# Reading a Nanobody Interface One Substitution at a Time

The target is a UPF0033 domain-containing protein from an unclassified member of the Desulfobacteraceae; the sequence used may be one domain of it. The binder is a nanobody of 115 residues. Both are numbered sequentially along the chain shown, so the nanobody numbers may differ from standard antibody schemes.

Target sequence: MLQKNIHHLDIRGAIAPITFLQVNRAFREMKHGEILEIQGDDADTRQDIFQVMNMFHYQIVGIEDRKTFFRICLKKR

Starting binder sequence: QVQLQESGGGLVQAGGSLRLSCAASGSVSSNAFVTWYRQAPGKQREWVATMLTEERLWYASSVEGRFTLSRDNAKNTVYLQMNSLKPEDTAVYYCNLNDGEDEYWGQGTQVTVSS

Co-folded model of the target and the binder:
Amino acid sequence: MLQKNIHHLDIRGAIAPITFLQVNRAFREMKHGEILEIQGDDADTRQDIFQVMNMFHYQIVGIEDRKTFFRICLKKR
Amino acid sequence: QVQLQESGGGLVQAGGSLRLSCAASGSVSSNAFVTWYRQAPGKQREWVATMLTEERLWYASSVEGRFTLSRDNAKNTVYLQMNSLKPEDTAVYYCNLNDGEDEYWGQGTQVTVSS
């Protein structure tokens, strides 16, 4: 593979269900081996994201979790 | 493979009620979630409500307080109870089921609210 495809989704300031619907759509449309980087700002959103991700095969390749934001990198298997 | 069937639409006077059903058949993941959309003639499809779990439910502001989601797990059916209906609620209502890699749509059920 000559180039790694990294998709970026910034959902800071967004409100459920828009948050996890966008993650679901983005991840579903990705090809195997591609990476989705998600930036968000609260724990309920993060929890909803992982609830949705239970329906996919993925690998966590990075997590940064602070009081006021998170960044999650998921690889589609 | 999942098949969705919406039912419960019809003609009702303003202020009336209808209950829509979205029944799923086939193999459905226990983590699948359901969204209702509607589309009036000449307009773009509009998000109405989403059930991620029985405890994680969301409604469009135009229907909040009037529409209520529920489900019957034994029947693999999600319901949309629509109360205090307005002419502006007139649309074809679509059930969408998301099962990870797969997204399923029903054929739609017409709701018509007369003034």

Structures and outcomes alike come from computation: binding was estimated from predicted interfaces, and nothing here has been measured.

## The site

The modelled site is mostly helical. Its greasy part includes the target's P17, F20, L21 and M55, with F56 in a nearby loop. Around it sit charged and polar residues: R28, D48, K76, N24 and Q51.

In the starting model, the binder's CDR1 brings N31 to M55 and F33 to L21, N24 and M55. In CDR2, T50, L52 and W58 cover P17 and F20 between them, while R56 forms a salt bridge with D48. Framework residue W47 also rests on P17. In CDR3, N98 hydrogen-bonds to N24, E101 pairs with K76 and touches F56, and E103 pairs with R28.

Each variant below was built on the running best, which changed only when a variant was predicted to do better.

## F33→H

F33 sits in CDR1, where its ring lay against the target's L21, N24 and M55. This substitution swapped it for histidine, which is also aromatic but more polar.

The interaction made by the F33→H variant was predicted to lose strength against the running best, which stayed as it was. The model gave no reliable placement for H33, so its contacts can't be read. A likely reason is that a polar ring is less at home beside L21 and M55.

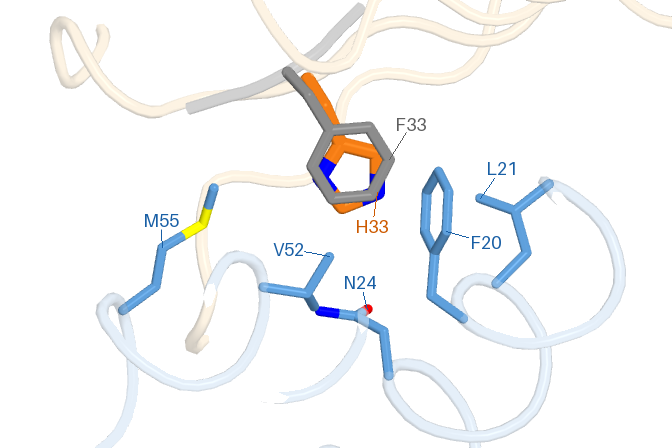
The F33→H substitution near target residues L21, N24 and M55, with the old side chain gray, the new one orange and the target's residues blue. In every panel, a dashed line is a polar contact in that particular model; only those that persist from model to model count as bonds in the text.

## W58→F with E103→Y

W58, in CDR2, covered the target's A16, P17, F20 and D48. E103, in CDR3, held a salt bridge with R28. The variant put phenylalanine at 58 and tyrosine at 103.

The way I see it, this pair is a heavy predicted loss for binding, and the running best stood. No trustworthy pose came back. Phenylalanine is smaller than tryptophan, and tyrosine lacks the negative charge that paired with R28. Either change could have hurt; the pair doesn't say which did.

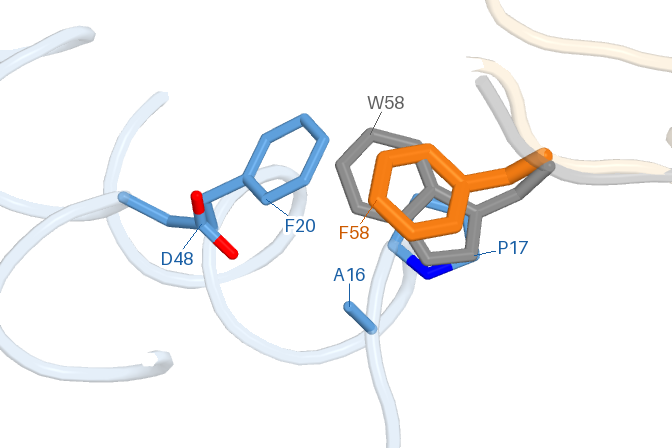
W58→F laid onto the earlier design's pose, beside target residues A16, P17, F20 and D48.

## F33→V with G100→D

Position 33 came up again, this time with valine, which is greasy but small and not aromatic. Alongside it, G100 in CDR3, which made only slight contact with the target's R28, M55 and F56, became aspartate.

Computed for F33→V with G100→D: much weaker binding to the target. The running best was kept. The new side chains had no dependable placement. Valine offers less surface to L21 and M55 than phenylalanine does, which may be part of the problem, but the aspartate arrived with it and the two can't be separated.

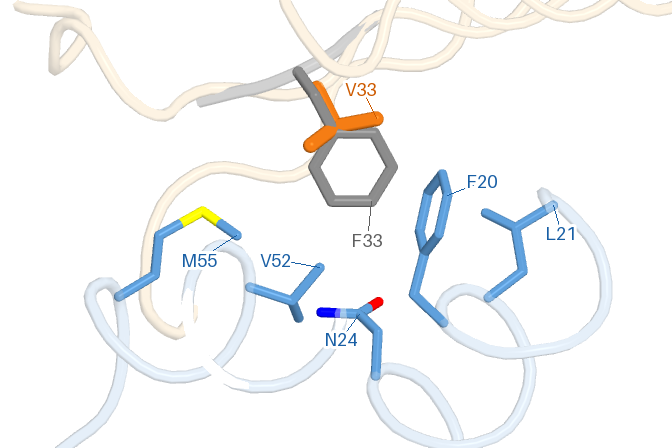
F33→V laid onto the earlier design's pose, beside target residues L21, N24 and M55.

## T35→S with D99→Q

T35, at the end of CDR1, just reached the target's L21. D99, in CDR3, just reached M55. Serine is slightly smaller than threonine, and glutamine removes the negative charge of aspartate.

Binding of this binder to the target, given T35→S with D99→Q, was predicted to rise, and the variant became the running best. Both new residues kept the same light contacts. Elsewhere, the binder's S29 settled against M55 while F33 let go of it. Losing a charge next to greasy M55 may have helped, though the pair leaves the credit open.

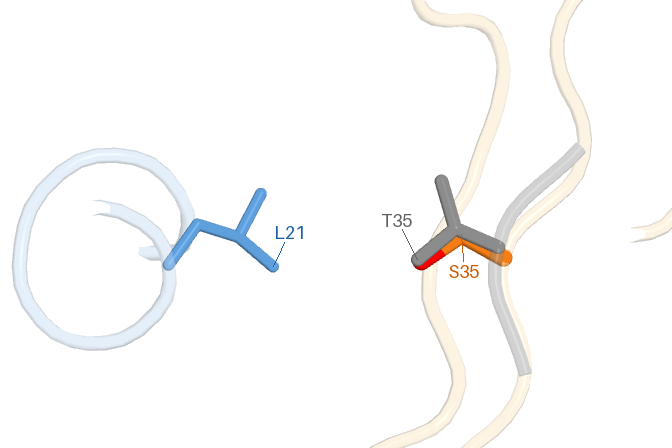
T35→S beside target residue L21.

## T50→R with L52→F and G100→D

Two CDR2 residues changed here. T50 rested on the target's P17 and F20, and L52 on F20, D48 and Q51. They became arginine and phenylalanine, while G100, lightly touching N24, R28, M55 and F56, became aspartate.

The binder bearing these three substitutions was predicted to stick to the target far worse than the running best, which carried on unchanged. No contacts could be read with confidence. A long, charged arginine is a poor match for P17 and F20, one plausible cause among three.

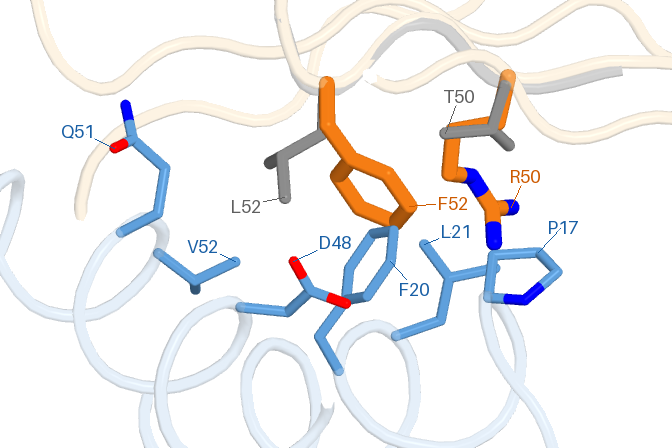
T50→R and L52→F laid onto the earlier design's pose, near target residues P17, F20, D48 and Q51.

## T53→D with R56→N and G100→W

T53 sat against the target's Q51, and R56 held its salt bridge with D48. They became aspartate and asparagine, and G100 became tryptophan, the largest side chain there is.

Following these substitutions, the binder–target complex showed severely impaired binding in the prediction, so the running best remained. The pose was not dependable. Asparagine carries no charge to pair with D48, and tryptophan demands space where glycine needed almost none. Their shares of the loss are unknown.

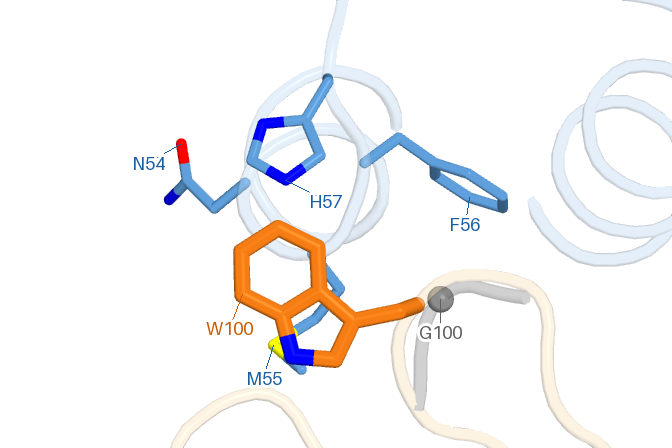
G100→W laid onto the earlier design's pose, near target residues N54, M55, F56 and H57.

## W58→F with N98→G

W58 was now touching the target's A16, P17 and F20. N98, in CDR3, hydrogen-bonded to N24 and R28. The variant combined phenylalanine at 58 with glycine at 98.

The interaction made by this variant was predicted to lose a great deal of strength against the running best, which was retained. Again there was no reliable pose. Glycine has no side chain to replace asparagine's hydrogen bonds, and phenylalanine covers less surface than tryptophan, so both changes are suspects.

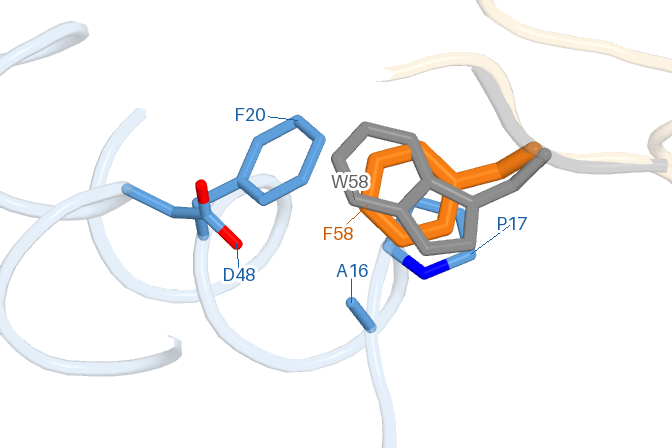
W58→F laid onto the earlier design's pose, beside target residues A16, P17, F20 and D48.

## E101→D

E101, in CDR3, touched the target's F56 and formed a salt bridge with K76. Aspartate keeps the negative charge on a side chain one carbon shorter.

The way I see it, E101→D is a predicted gain for binding, and it became the running best. D101 kept both the F56 contact and the K76 salt bridge, and the binder's N98 now also packed against N24. The shorter acid may simply fit this spot better while preserving the charge pairing.

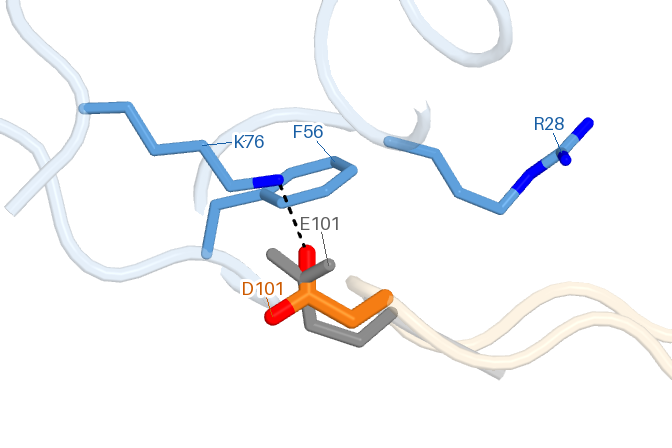
E101→D near target residues R28, F56 and K76.

## S35→Q

S35, which had replaced the original threonine, only grazed the target's L21. Glutamine is considerably longer and carries a polar amide.

Computed for S35→Q: far weaker binding to the target. The running best kept its serine. No confident placement was available for Q35. The longer side chain may have been hard to fit into these surroundings.

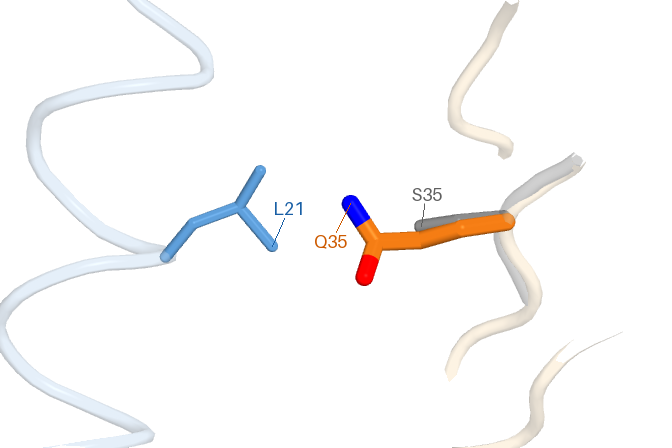
S35→Q laid onto the earlier design's pose, beside target residue L21.

## T50→P with R56→E and G100→R

T50 still rested on P17 and F20, R56 still paired with the target's D48, and G100 still made its light contacts. They became proline, glutamate and arginine.

Binding of this binder to the target, given these three substitutions, was predicted to drop sharply, leaving the running best in place. The pose was unreliable. The clearest suspect is glutamate at 56, which would set a negative charge against the negative D48, but the other two changes may also have contributed.

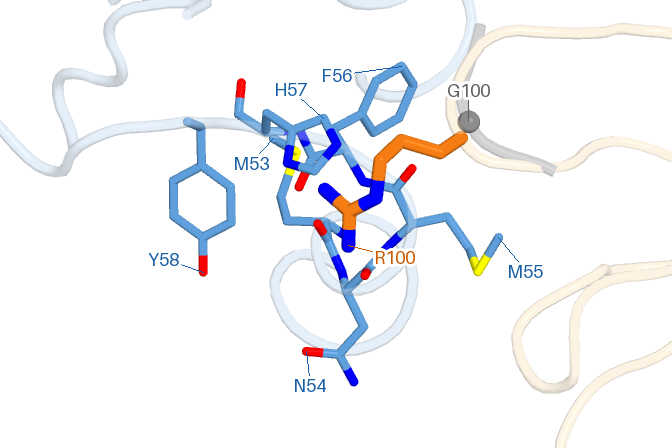
G100→R laid onto the earlier design's pose, near target residues N54, M55, F56 and H57.

## G100→S

Here G100 changed alone, to serine, a small step up in size. The glycine had been lightly touching the target's N24, R28, M55 and F56.

The binder bearing G100→S was predicted to stick to the target worse than the running best, which stayed. This time the contacts were readable: S100's side chain hydrogen-bonded to the backbone of M55, and F33 regained M55, but T50 lost P17. An added hydrogen bond did not bring a predicted gain, perhaps because even a small side chain is awkward here.

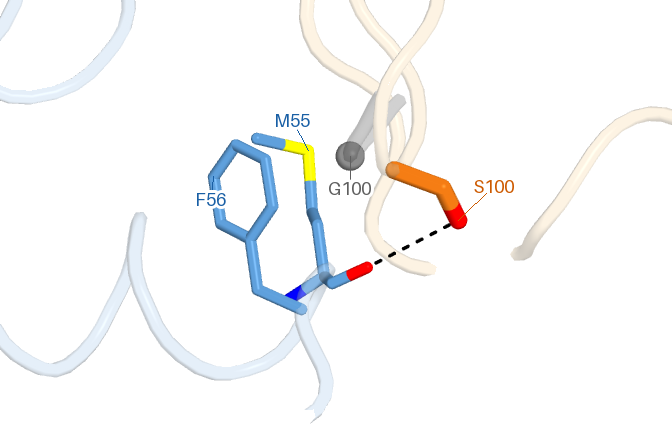
G100→S near target residues M55 and F56.

## L57→K

L57 lies in CDR2 but had no steady contact with the target. Lysine replaced its greasy side chain with a long, positively charged one.

Following L57→K, the binder–target complex showed improved binding in the prediction, and the variant became the running best. K57 had no steady target contact either, so the contacts don't explain the gain.

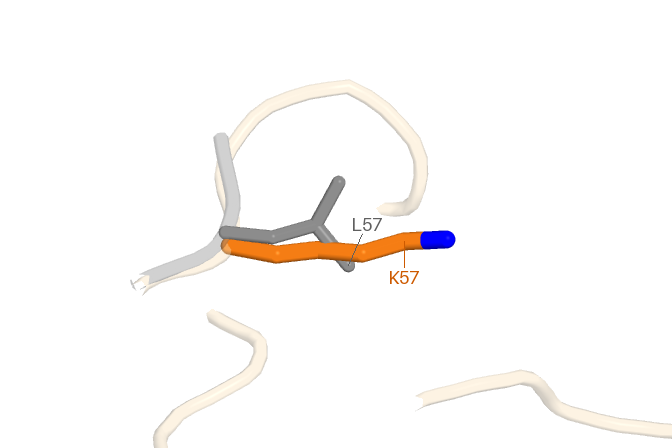
L57→K, with no target residue close enough to be drawn.

## S35→Q, on the K57 background

The same serine-to-glutamine substitution was tried again, now with K57 in place. S35 was still just grazing L21.

The interaction made by the S35→Q variant was again predicted to be far weaker than that of the running best, which held. The pose was again unreliable. K57 evidently did not make glutamine acceptable here, and the size of the new side chain remains a reasonable suspect.

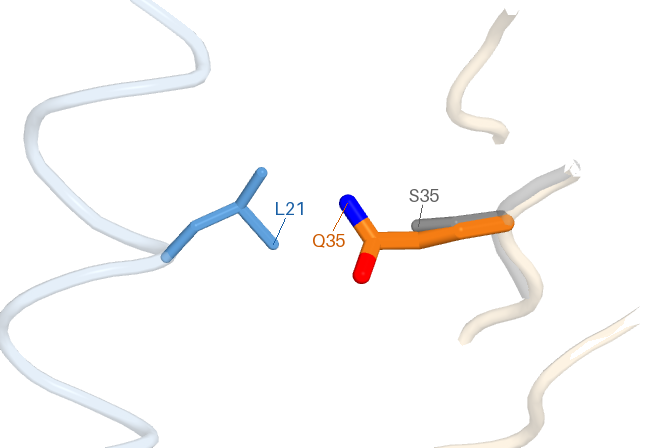
S35→Q laid onto the pose of the design carrying K57, beside target residue L21.

## Q99→D

This substitution returned position 99 to its original aspartate. Q99 had been in slight contact with the target's M55.

The way I see it, Q99→D is a large predicted loss for binding, and the running best kept its glutamine. D99 had no dependable placement. With no other change to share the blame, the result suggests that a negative charge suits the neighborhood of M55 poorly, at least in this background.

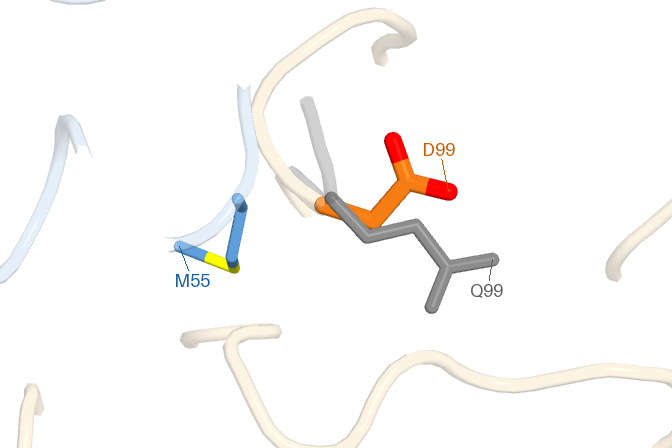
Q99→D laid onto the earlier design's pose, beside target residue M55.

## S35→Q with T50→V and D102→E

Glutamine at 35 now came with two partners. T50, resting on P17 and F20, became valine, similar in size but nonpolar. D102, lightly touching the target's R28, became glutamate, which keeps the charge on a longer side chain.

Computed for S35→Q with T50→V and D102→E: tighter binding to the target. This became the running best. Q35 now packed against L21, V50 kept P17 and F20, and E102 still only brushed R28. Q99 gained a firmer contact with M55, while N98 stopped packing on N24. Valine's greasy surface suits P17 and F20, but which partner made glutamine tolerable is unresolved.

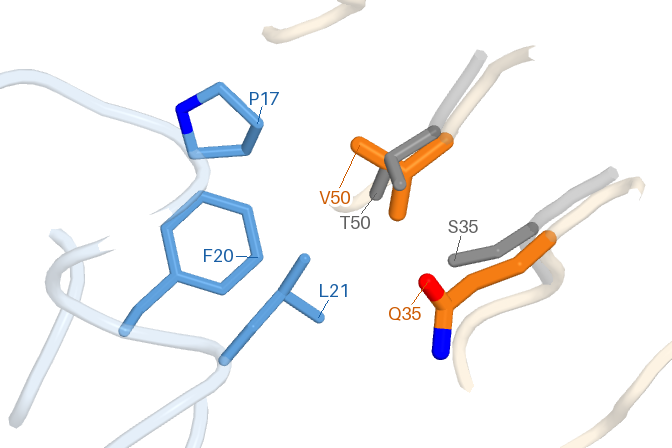
S35→Q and T50→V near target residues P17, F20 and L21.

## N31→M with A32→W and L52→Y

N31 packed on M55, A32 only skimmed it, and L52 covered the target's F20, D48 and Q51. They became methionine, tryptophan and tyrosine, all bulkier.

Binding of this binder to the target, given these three substitutions, was predicted to fall steeply, and the running best was kept. Yet M31 touched N54 as well as M55, and Y52 reached F20, Q51, V52 and M55, with side-chain hydrogen bonds to the backbone of Q51 and V52. Against that, Y52 lost D48, while S29 and Q99 let go of M55 and T53 let go of Q51. The added bulk may have disturbed those neighbors, though the contacts alone don't account for so large a loss.

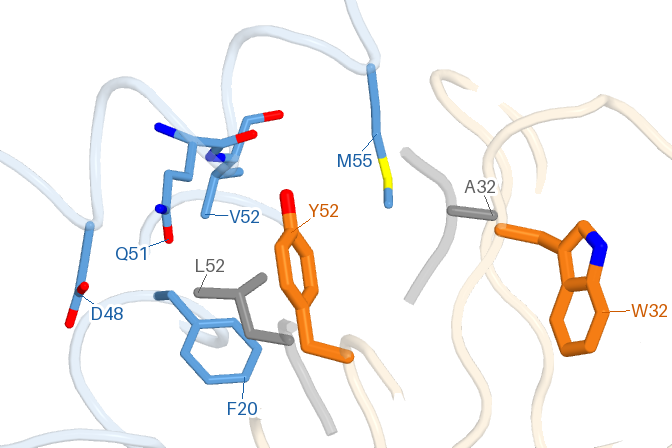
A32→W and L52→Y near target residues F20, D48, Q51, V52 and M55.

## The best design

The overall best is the variant with Q35, V50 and E102, which also carries K57, Q99 and D101 from earlier rounds. It is predicted to bind far better than the starting design, with a confidently modelled interface.

Final binder sequence: QVQLQESGGGLVQAGGSLRLSCAASGSVSSNAFVQWYRQAPGKQREWVAVMLTEERKWYASSVEGRFTLSRDNAKNTVYLQMNSLKPEDTAVYYCNLNQGDEEYWGQGTQVTVSS

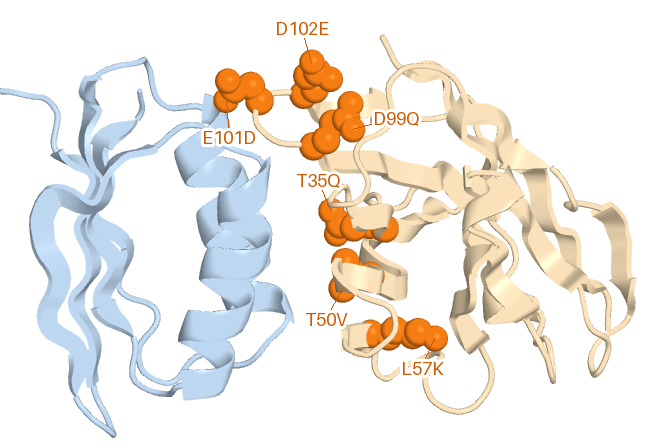
The whole final complex, with the target pale blue, the binder pale orange and the side chains that differ from the start shown as orange spheres.

## What this target wants from a binder

The predictions favor a greasy center with charges placed around it. F33 meets L21 and N24, and neither histidine alone nor valine in a pair was predicted to do as well. W58 covers A16, P17 and F20; phenylalanine there appeared only in losing pairs, so the case for tryptophan is strong but not isolated. Position 50 favors a small side chain on P17 and F20: threonine served, and valine was part of the best design. Leucine at 52 is the safest choice, since phenylalanine and tyrosine both came in losing combinations.

The charges should oppose those of the target. R56 faces D48, an acid at 101 faces K76, with aspartate favored over glutamate, and E103 faces R28. Swaps at 56 and 103 were tested only alongside other changes, so those two lessons are less certain. N98, which hydrogen-bonds to N24 and R28, also looks worth keeping.

Near M55, the predictions prefer neutral glutamine at 99 to aspartate. At 100, glycine is the one to keep: serine alone was predicted to weaken binding, and every larger side chain came in a losing combination. Position 35 depends on its surroundings, as glutamine failed twice alone but succeeded alongside V50 and E102. Lysine at 57 is favored without a visible reason.

What to avoid, then, is bulk at 100, negative charge at 99, and any trade of a well-placed contact for a merely larger one. More contacts did not always mean better predicted binding.